A surface that mixes exposed hydrophobic side chains with polar groups sets a binder two tasks: it must cover the nonpolar patches, and it must find partners for any polar atoms it cuts off from water. The site considered here, on a bacterial CENP-V/GFA domain-containing protein, has phenylalanines and leucines lying among charged residues and accessible backbone. All structures and outcomes below are computed predictions, and none has been tested in the laboratory.

The target sequence is: MTYRRYQGSCHCQAVRYEATFDVSAGSNRCNCSICTKARAWFLFVKDADFNLLAGDDVLSNYEWVPPGQDAPGLTYRFCSRCGVRLYASGELEQLGGRFHAIHVPTLDDVDPEELVNAPINYFDQADHVPGRVIFDNRWL

The starting minibinder, 63 residues long, is: GKSSLQIARELLREFKRRARSGSGKYNFRVLRRMLDRVEEAGGDNEFDLEMIITMASFFMPFL

Predicted structure:
Amino acid sequence: MTYRRYQGSCHCQAVRYEATFDVSAGSNRCNCSICTKARAWFLFVKDADFNLLAGDDVLSNYEWVPPGQDAPGLTYRFCSRCGVRLYASGELEQLGGRFHAIHVPTLDDVDPEELVNAPINYFDQADHVPGRVIFDNRWL
Amino acid sequence: GKSSLQIARELLREFKRRARSGSGKYNFRVLRRMLDRVEEAGGDNEFDLEMIITMASFFMPFL
Repeated sequence: MTYRRYQGSCHCQAVRYEATFDVSAGSNRCNCSICTKARAWFLFVKDADFNLLAGDDVLSNYEWVPPGQDAPGLTYRFCSRCGVRLYASGELEQLGGRFHAIHVPTLDDVDPEELVNAPINYFDQADHVPGRVIFDNRWL
Repeated sequence: GKSSLQIARELLREFKRRARSGSGKYNFRVLRRMLDRVEEAGGDNEFDLEMIITMASFFMPFL
């Protein structure tokens, strides 16, 4: 268990954040429509474990309402200068409020050995049936 | 109040109950494996439990 603070940034460095989490607990990928287009790879932190250090004025937001829902679930945040998506934010009562989904590739100081050894949980939101050939992590 | 472990267990029971599609059943198995890992390690890793709660809650509306 390696609970520590990590730094993250976009490519042009205009947006910087820090987040505290346990790398060994793993991360997640999903094949829903937005995650497929973004090639999303996320882990979640509570608001108390997240700090935006720079670039609030260059972050742009994207929201959408998924089929069958009546409100956006997350606000997706990307750098308006270089286009890199850094994290998404949302609200859950079960977590005491605000949380953030960190885009793992934007982390700057994760030890590669820790990352190789951490599990990745693959979730299916494109109605794939287990055992079908189309659920393949190369599509993520 | 309920512990994070109790919350995670209750969410997975409800998730299993609602999951009728192939994707829903698949995601339940992923969540179950995540919770099994936490329980095998003693059931008290708050960060792992909060991740399970977040993922279960996020996918529940789509069941």

Helix 2 of the binder lies along target N121, Y122, F123 and D124, while helix 3 covers a patch that includes target F44, L92, L95 and F99. Each trial makes one substitution in the reference, the best design so far, which is initially the starting sequence.

In trial 1, M51R leaves predicted affinity about the same. The methionine, on helix 3, only grazes target G26, N28, L43 and F44. Arginine rests against target A25 and hydrogen-bonds to its backbone, and the backbone of binder G22 gains a bond to target D127. The cost of desolvating a charge may cancel these gains, and methionine stays.

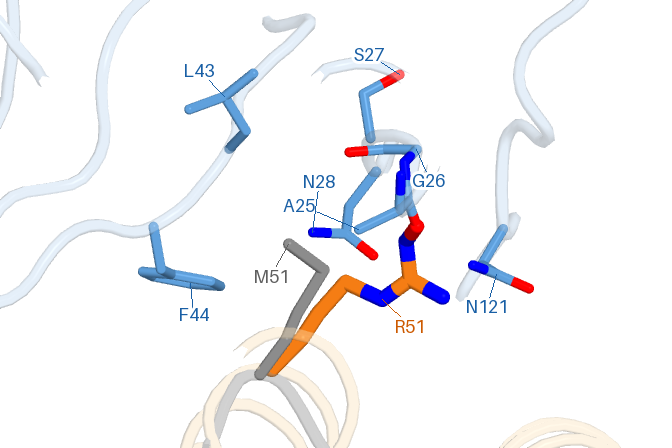
M51R near target A25, G26 and F44, with the old side chain gray, the new one orange and target residues blue. Each close-up shows one of several predicted models, with close polar atoms joined by dashes; the text goes by what most predictions agree on, which may be fewer bonds.

With F62N, in trial 2, the modelled interaction gets weaker. The phenylalanine, near the end of helix 3, lies against target P66, Q69 and Q125. The variant cannot be placed reliably, but a small amide is probably a poor replacement for a ring resting on proline.

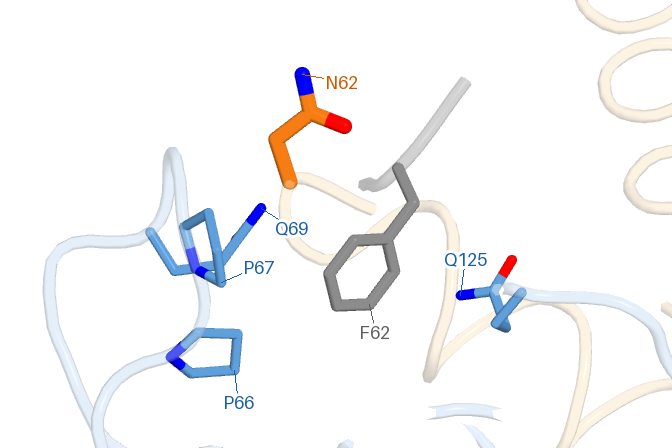
F62N overlaid on the reference pose, beside target P66, Q69 and Q125.

Trial 3, Y26F, is predicted to bind far worse. On helix 2, the tyrosine touches target F123, D124 and F135 and hydrogen-bonds to the backbone of target Y122. Phenylalanine lacks only the hydroxyl, so that bond is the likely loss, although the variant's own contacts are uncertain.

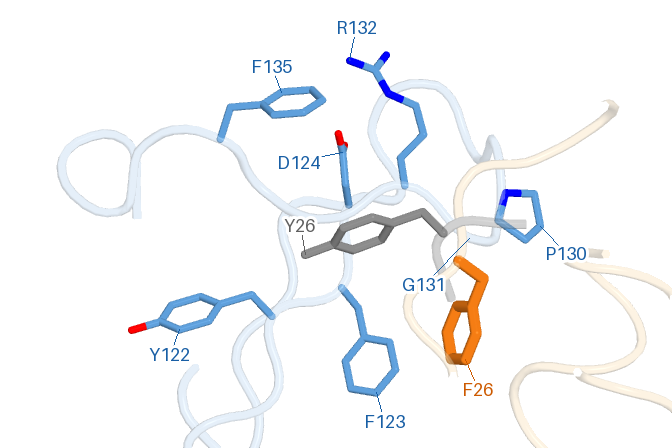
Y26F with target Y122, F123, D124 and F135.

Trial 4 introduces F58L, and predicted affinity rises. Phenylalanine at this helix 3 position contacts target L74, whereas leucine meets target F44 and F99. The smaller, branched side chain seems to fit better against these two rings. F58L is carried forward.

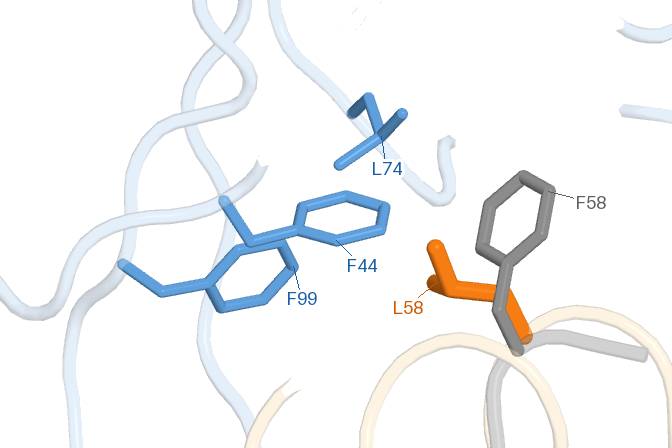
F58L among target F44, L74 and F99.

T54Y, in trial 5, is predicted to diminish binding. Threonine sits in the middle of helix 3 against target F44, L92, L95 and F99. Tyrosine gives up L95, and nearby binder residues lose touch with target D22, A25 and Q94. A new hydrogen bond from binder R37 to target N121 does not compensate. The bulky ring may prop the helix away from the surface.

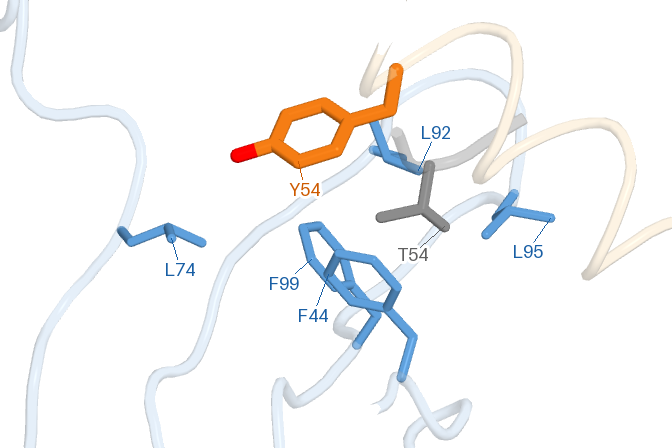
T54Y facing target F44, L92, L95 and F99.

When trial 6 makes Y26L, predicted affinity falls. Leucine still touches target D124 and F135 but cannot bond to the backbone of target Y122, and new hydrogen bonds elsewhere do not make up the difference. Both replacements at position 26 thus point to the hydroxyl. The contacts do not explain why leucine costs less than phenylalanine.

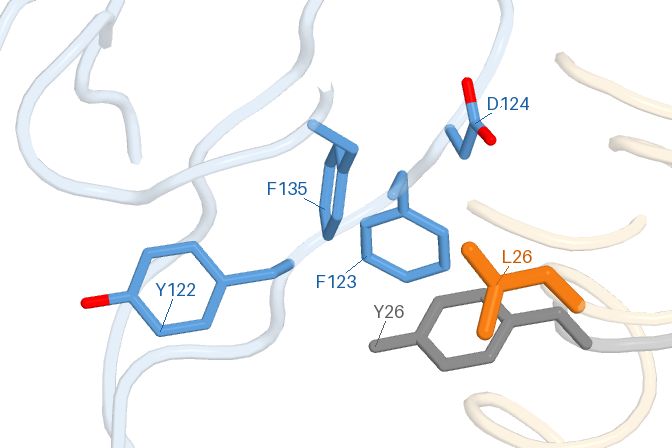
Y26L beside target Y122, D124 and F135.

In trial 7, L58K makes the modelled interaction much weaker, and no dependable binding geometry emerges. Lysine would bring a charge to where leucine meets target F44 and F99. Those rings probably offer too little in exchange for the water an ammonium group must shed.

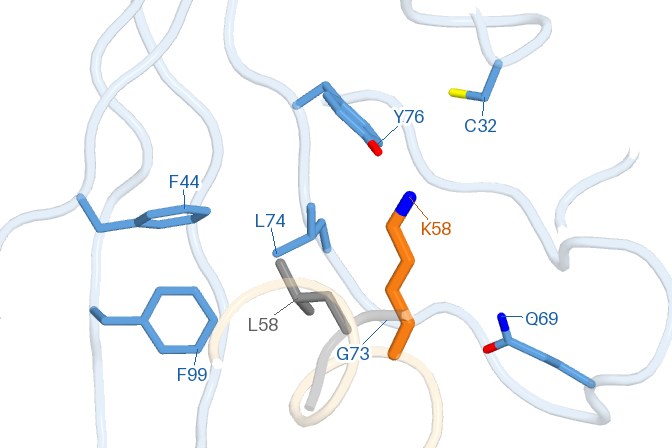
L58K near target F44, L74 and F99.

Trial 8, L31R, is predicted to diminish binding sharply. This helix 2 leucine helps cover target F123, together with binder V30, M55 and F59. The arginine variant has no trustworthy placement, plausibly because a long, charged side chain disrupts that nonpolar cluster.

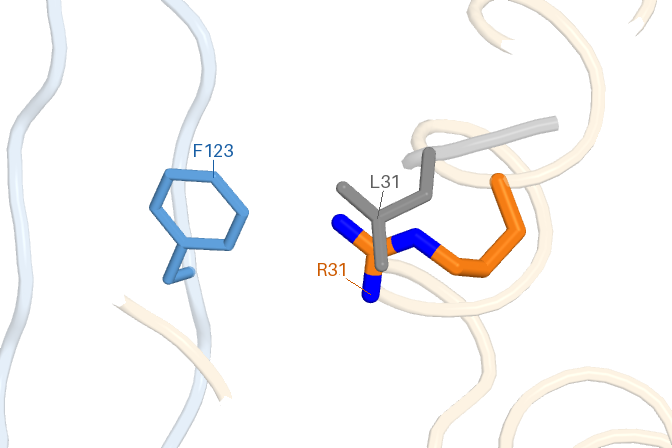
L31R next to target F123.

With N45F, in trial 9, predicted affinity falls steeply. The asparagine lies in the loop before helix 3 and only brushes target M1 and D22. Such light contacts do not explain the loss, and the variant's position is unresolved. Asparagine often caps the start of a helix, so its role may be structural.

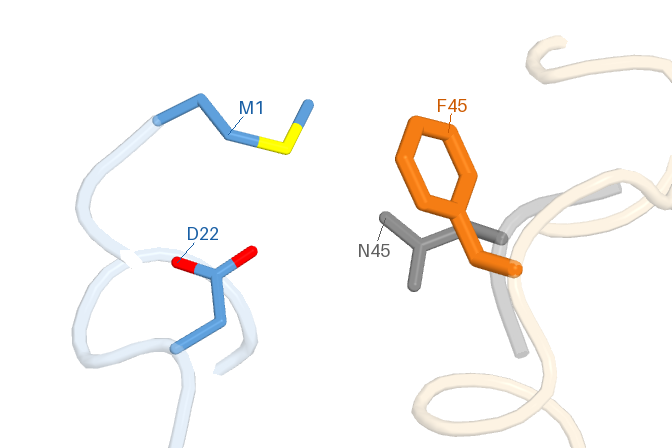
N45F overlaid on the reference pose, near target M1 and D22.

The M34W variant of trial 10 is predicted to bind much worse. Methionine extends from helix 2 to target N121. No reliable complex is obtained with tryptophan, whose rigid indole may not fit a space that a flexible chain can occupy.

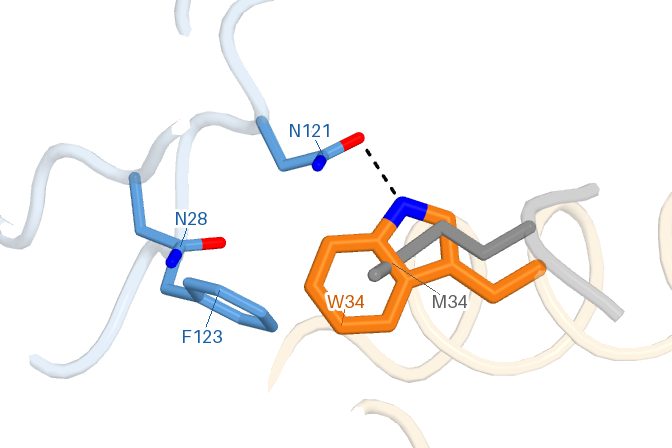
M34W with target N28, N121 and F123.

Trial 11 tests M51T, and the modelled interaction gets far weaker. In the current reference, methionine reaches target G26. Threonine's contacts cannot be assigned, but it is short and branched at the beta carbon, so it may both fall short of the target and destabilize helix 3.

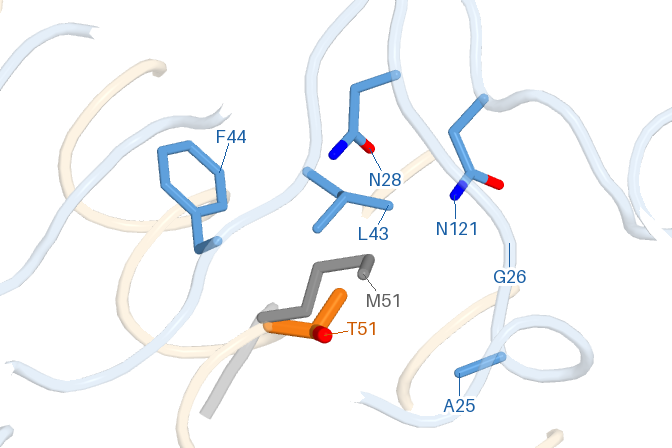
M51T overlaid on the reference pose, by target G26, N28 and F44.

N27Y, in trial 12, brings a large fall in predicted affinity. This helix 2 asparagine lies against target F123 and D124, hydrogen-bonding to the D124 backbone and to target Q125. Tyrosine leaves the binding mode uncertain, and presumably cannot reproduce the compact amide's bonds in the same space.

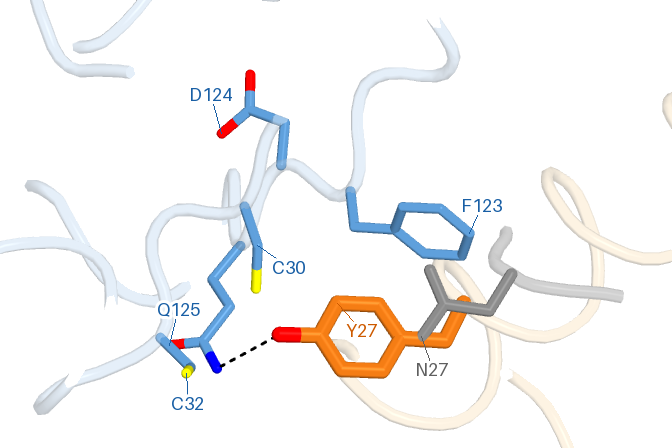
N27Y alongside target F123, D124 and Q125.

Trial 13, M34T, is predicted to bind far worse, with no well-defined arrangement on the target. Threonine may be too short to maintain methionine's contact with target N121. Since a larger and a smaller residue both fare badly, position 34 appears to need reach combined with flexibility.

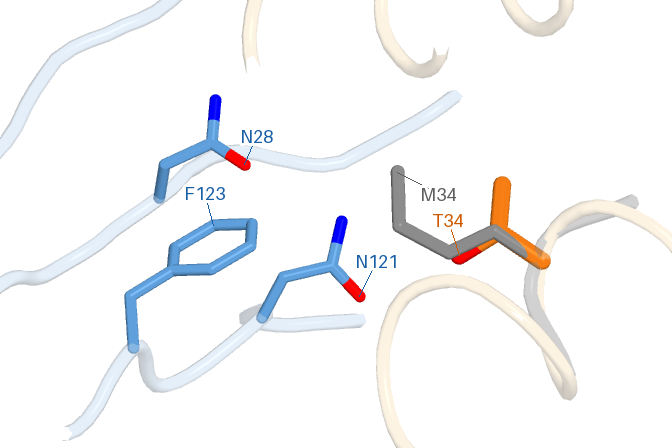
M34T near target N28, N121 and F123.

In trial 14, R37K makes little difference to predicted binding. Arginine on helix 2 skims target P119 and N121, while lysine makes no persistent contact. Elsewhere, a contact with target L92 appears and one with target A25 disappears. This peripheral position seems to accept either cation, and the reference keeps arginine.

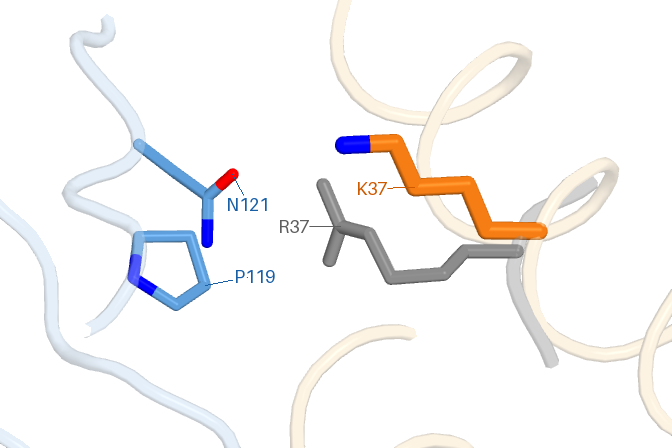
R37K beside target P119 and N121.

I53S, in trial 15, is predicted to diminish binding greatly. Isoleucine on helix 3 leans on Q94 and L95 in a target helix. The serine variant cannot be positioned with confidence, but its small polar side chain would probably leave that edge of the patch uncovered.

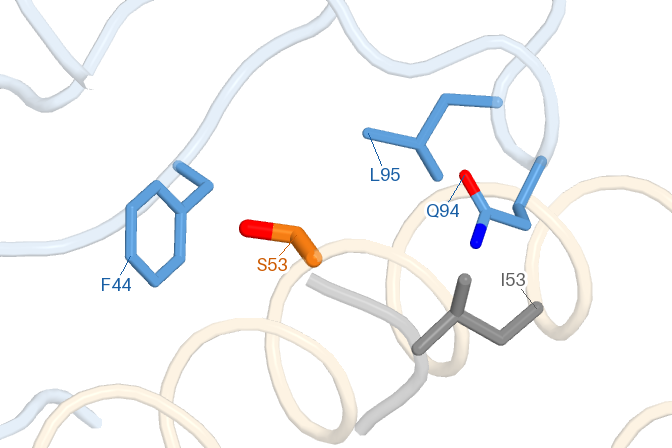
I53S overlaid on the reference pose, with target F44, Q94 and L95.

Trial 16, F59L, is predicted to boost binding. Leucine on helix 3 keeps the phenylalanine's contacts with target F123 and Q125 while giving up target C30. Binder Y26 now reaches target I134, and binder N45 settles against target M1, suggesting that less bulk lets the whole binder seat better. F59L joins the reference.

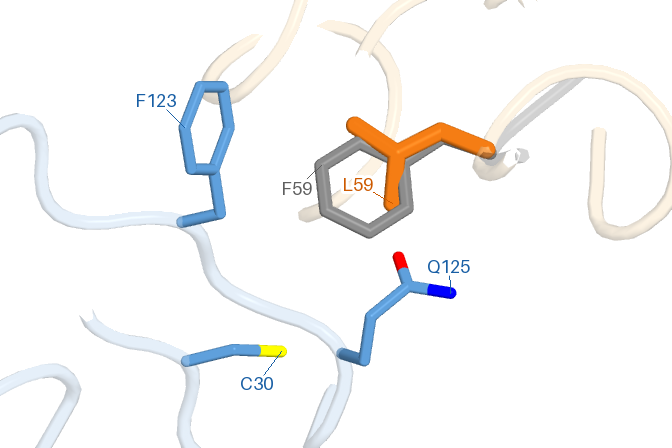
F59L among target C30, F123 and Q125.

With D48A, in trial 17, the modelled interaction gets stronger. Aspartate, early in helix 3, presses against target A25, which alanine hardly reaches. Contacts from binder Y26 to target I134 and binder M51 to target N28 also lapse, so packing does not explain the gain. Removing a partly buried carboxylate may lower the cost of desolvation. D48A is retained.

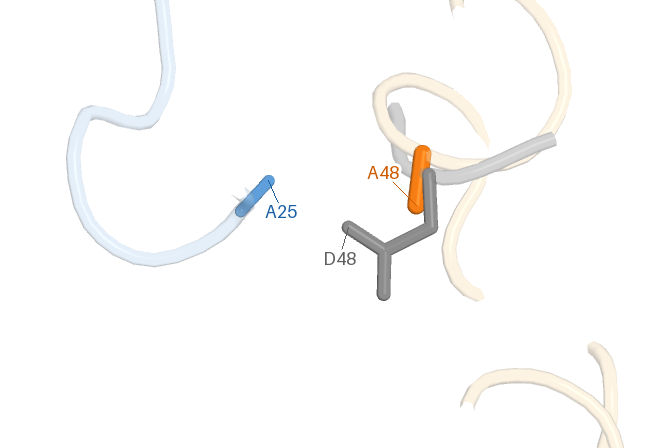
D48A opposite target A25.

Trial 18 makes E50Y, and predicted affinity is essentially unchanged. Glutamate on helix 3 touches target L95 and forms a salt bridge with target K46. Tyrosine still touches both and spreads over target F44, V45 and F99. The added packing seems only to offset the lost ion pair, so glutamate remains.

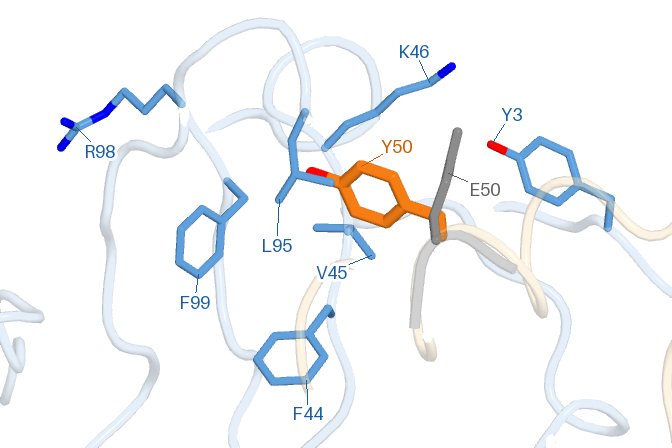
E50Y with target F44, V45, K46, L95 and F99.

M51Q, in trial 19, is predicted to bind better. Methionine contacts target G26 and F44; glutamine stays against F44 and adds a hydrogen bond to its backbone. This apparently outweighs the closer approach of binder E50 to the like-charged target D49 and the loss of binder Y26's contact with target F135. Glutamine offers the reach that threonine lacks without arginine's charge, and it is adopted.

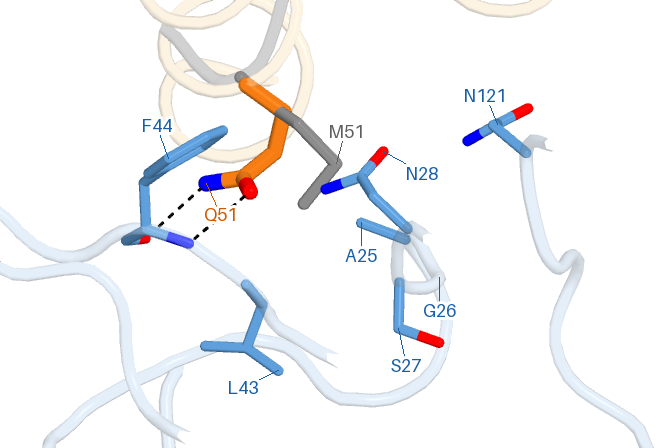
M51Q near target G26, L43 and F44.

The best design overall combines D48A, M51Q, F58L and F59L. Its interface is modelled with confidence, and it is predicted to bind far better than the start.

Its sequence is: GKSSLQIARELLREFKRRARSGSGKYNFRVLRRMLDRVEEAGGDNEFALEQIITMASLLMPFL

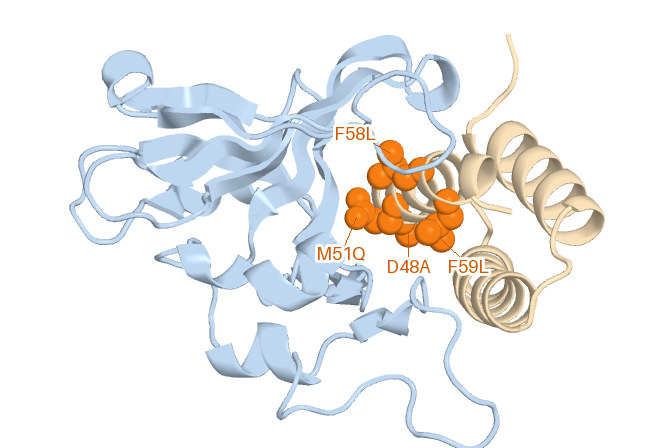
The final complex, with the target pale blue, the binder pale orange and side chains that differ from the start as orange spheres.

On binder helix 2, the predictions favor precise hydrogen bonding around a nonpolar cover. Y26 and N27 supply a hydroxyl and an amide to the backbone of target Y122 and D124, L31 covers target F123, and flexible M34 reaches target N121.

On helix 3, they favor moderately sized side chains against the target's rings: T54 and L58 at target F44 and F99, and L59 at target F123. Binder I53 and F62 cover the margins, as does F47, which is not varied here. Position 51 does best with a long, neutral amide that bonds to the backbone of target F44, position 48 with alanine rather than aspartate, and loop position 45 with asparagine rather than phenylalanine. Positions 37 and 50 allow some latitude.

The predictions argue against placing a positive charge at binder position 31 or 58, adding large rings at 27, 34 or 54, removing the hydroxyl at 26, and substituting short polar side chains at 34, 51, 53 or 62.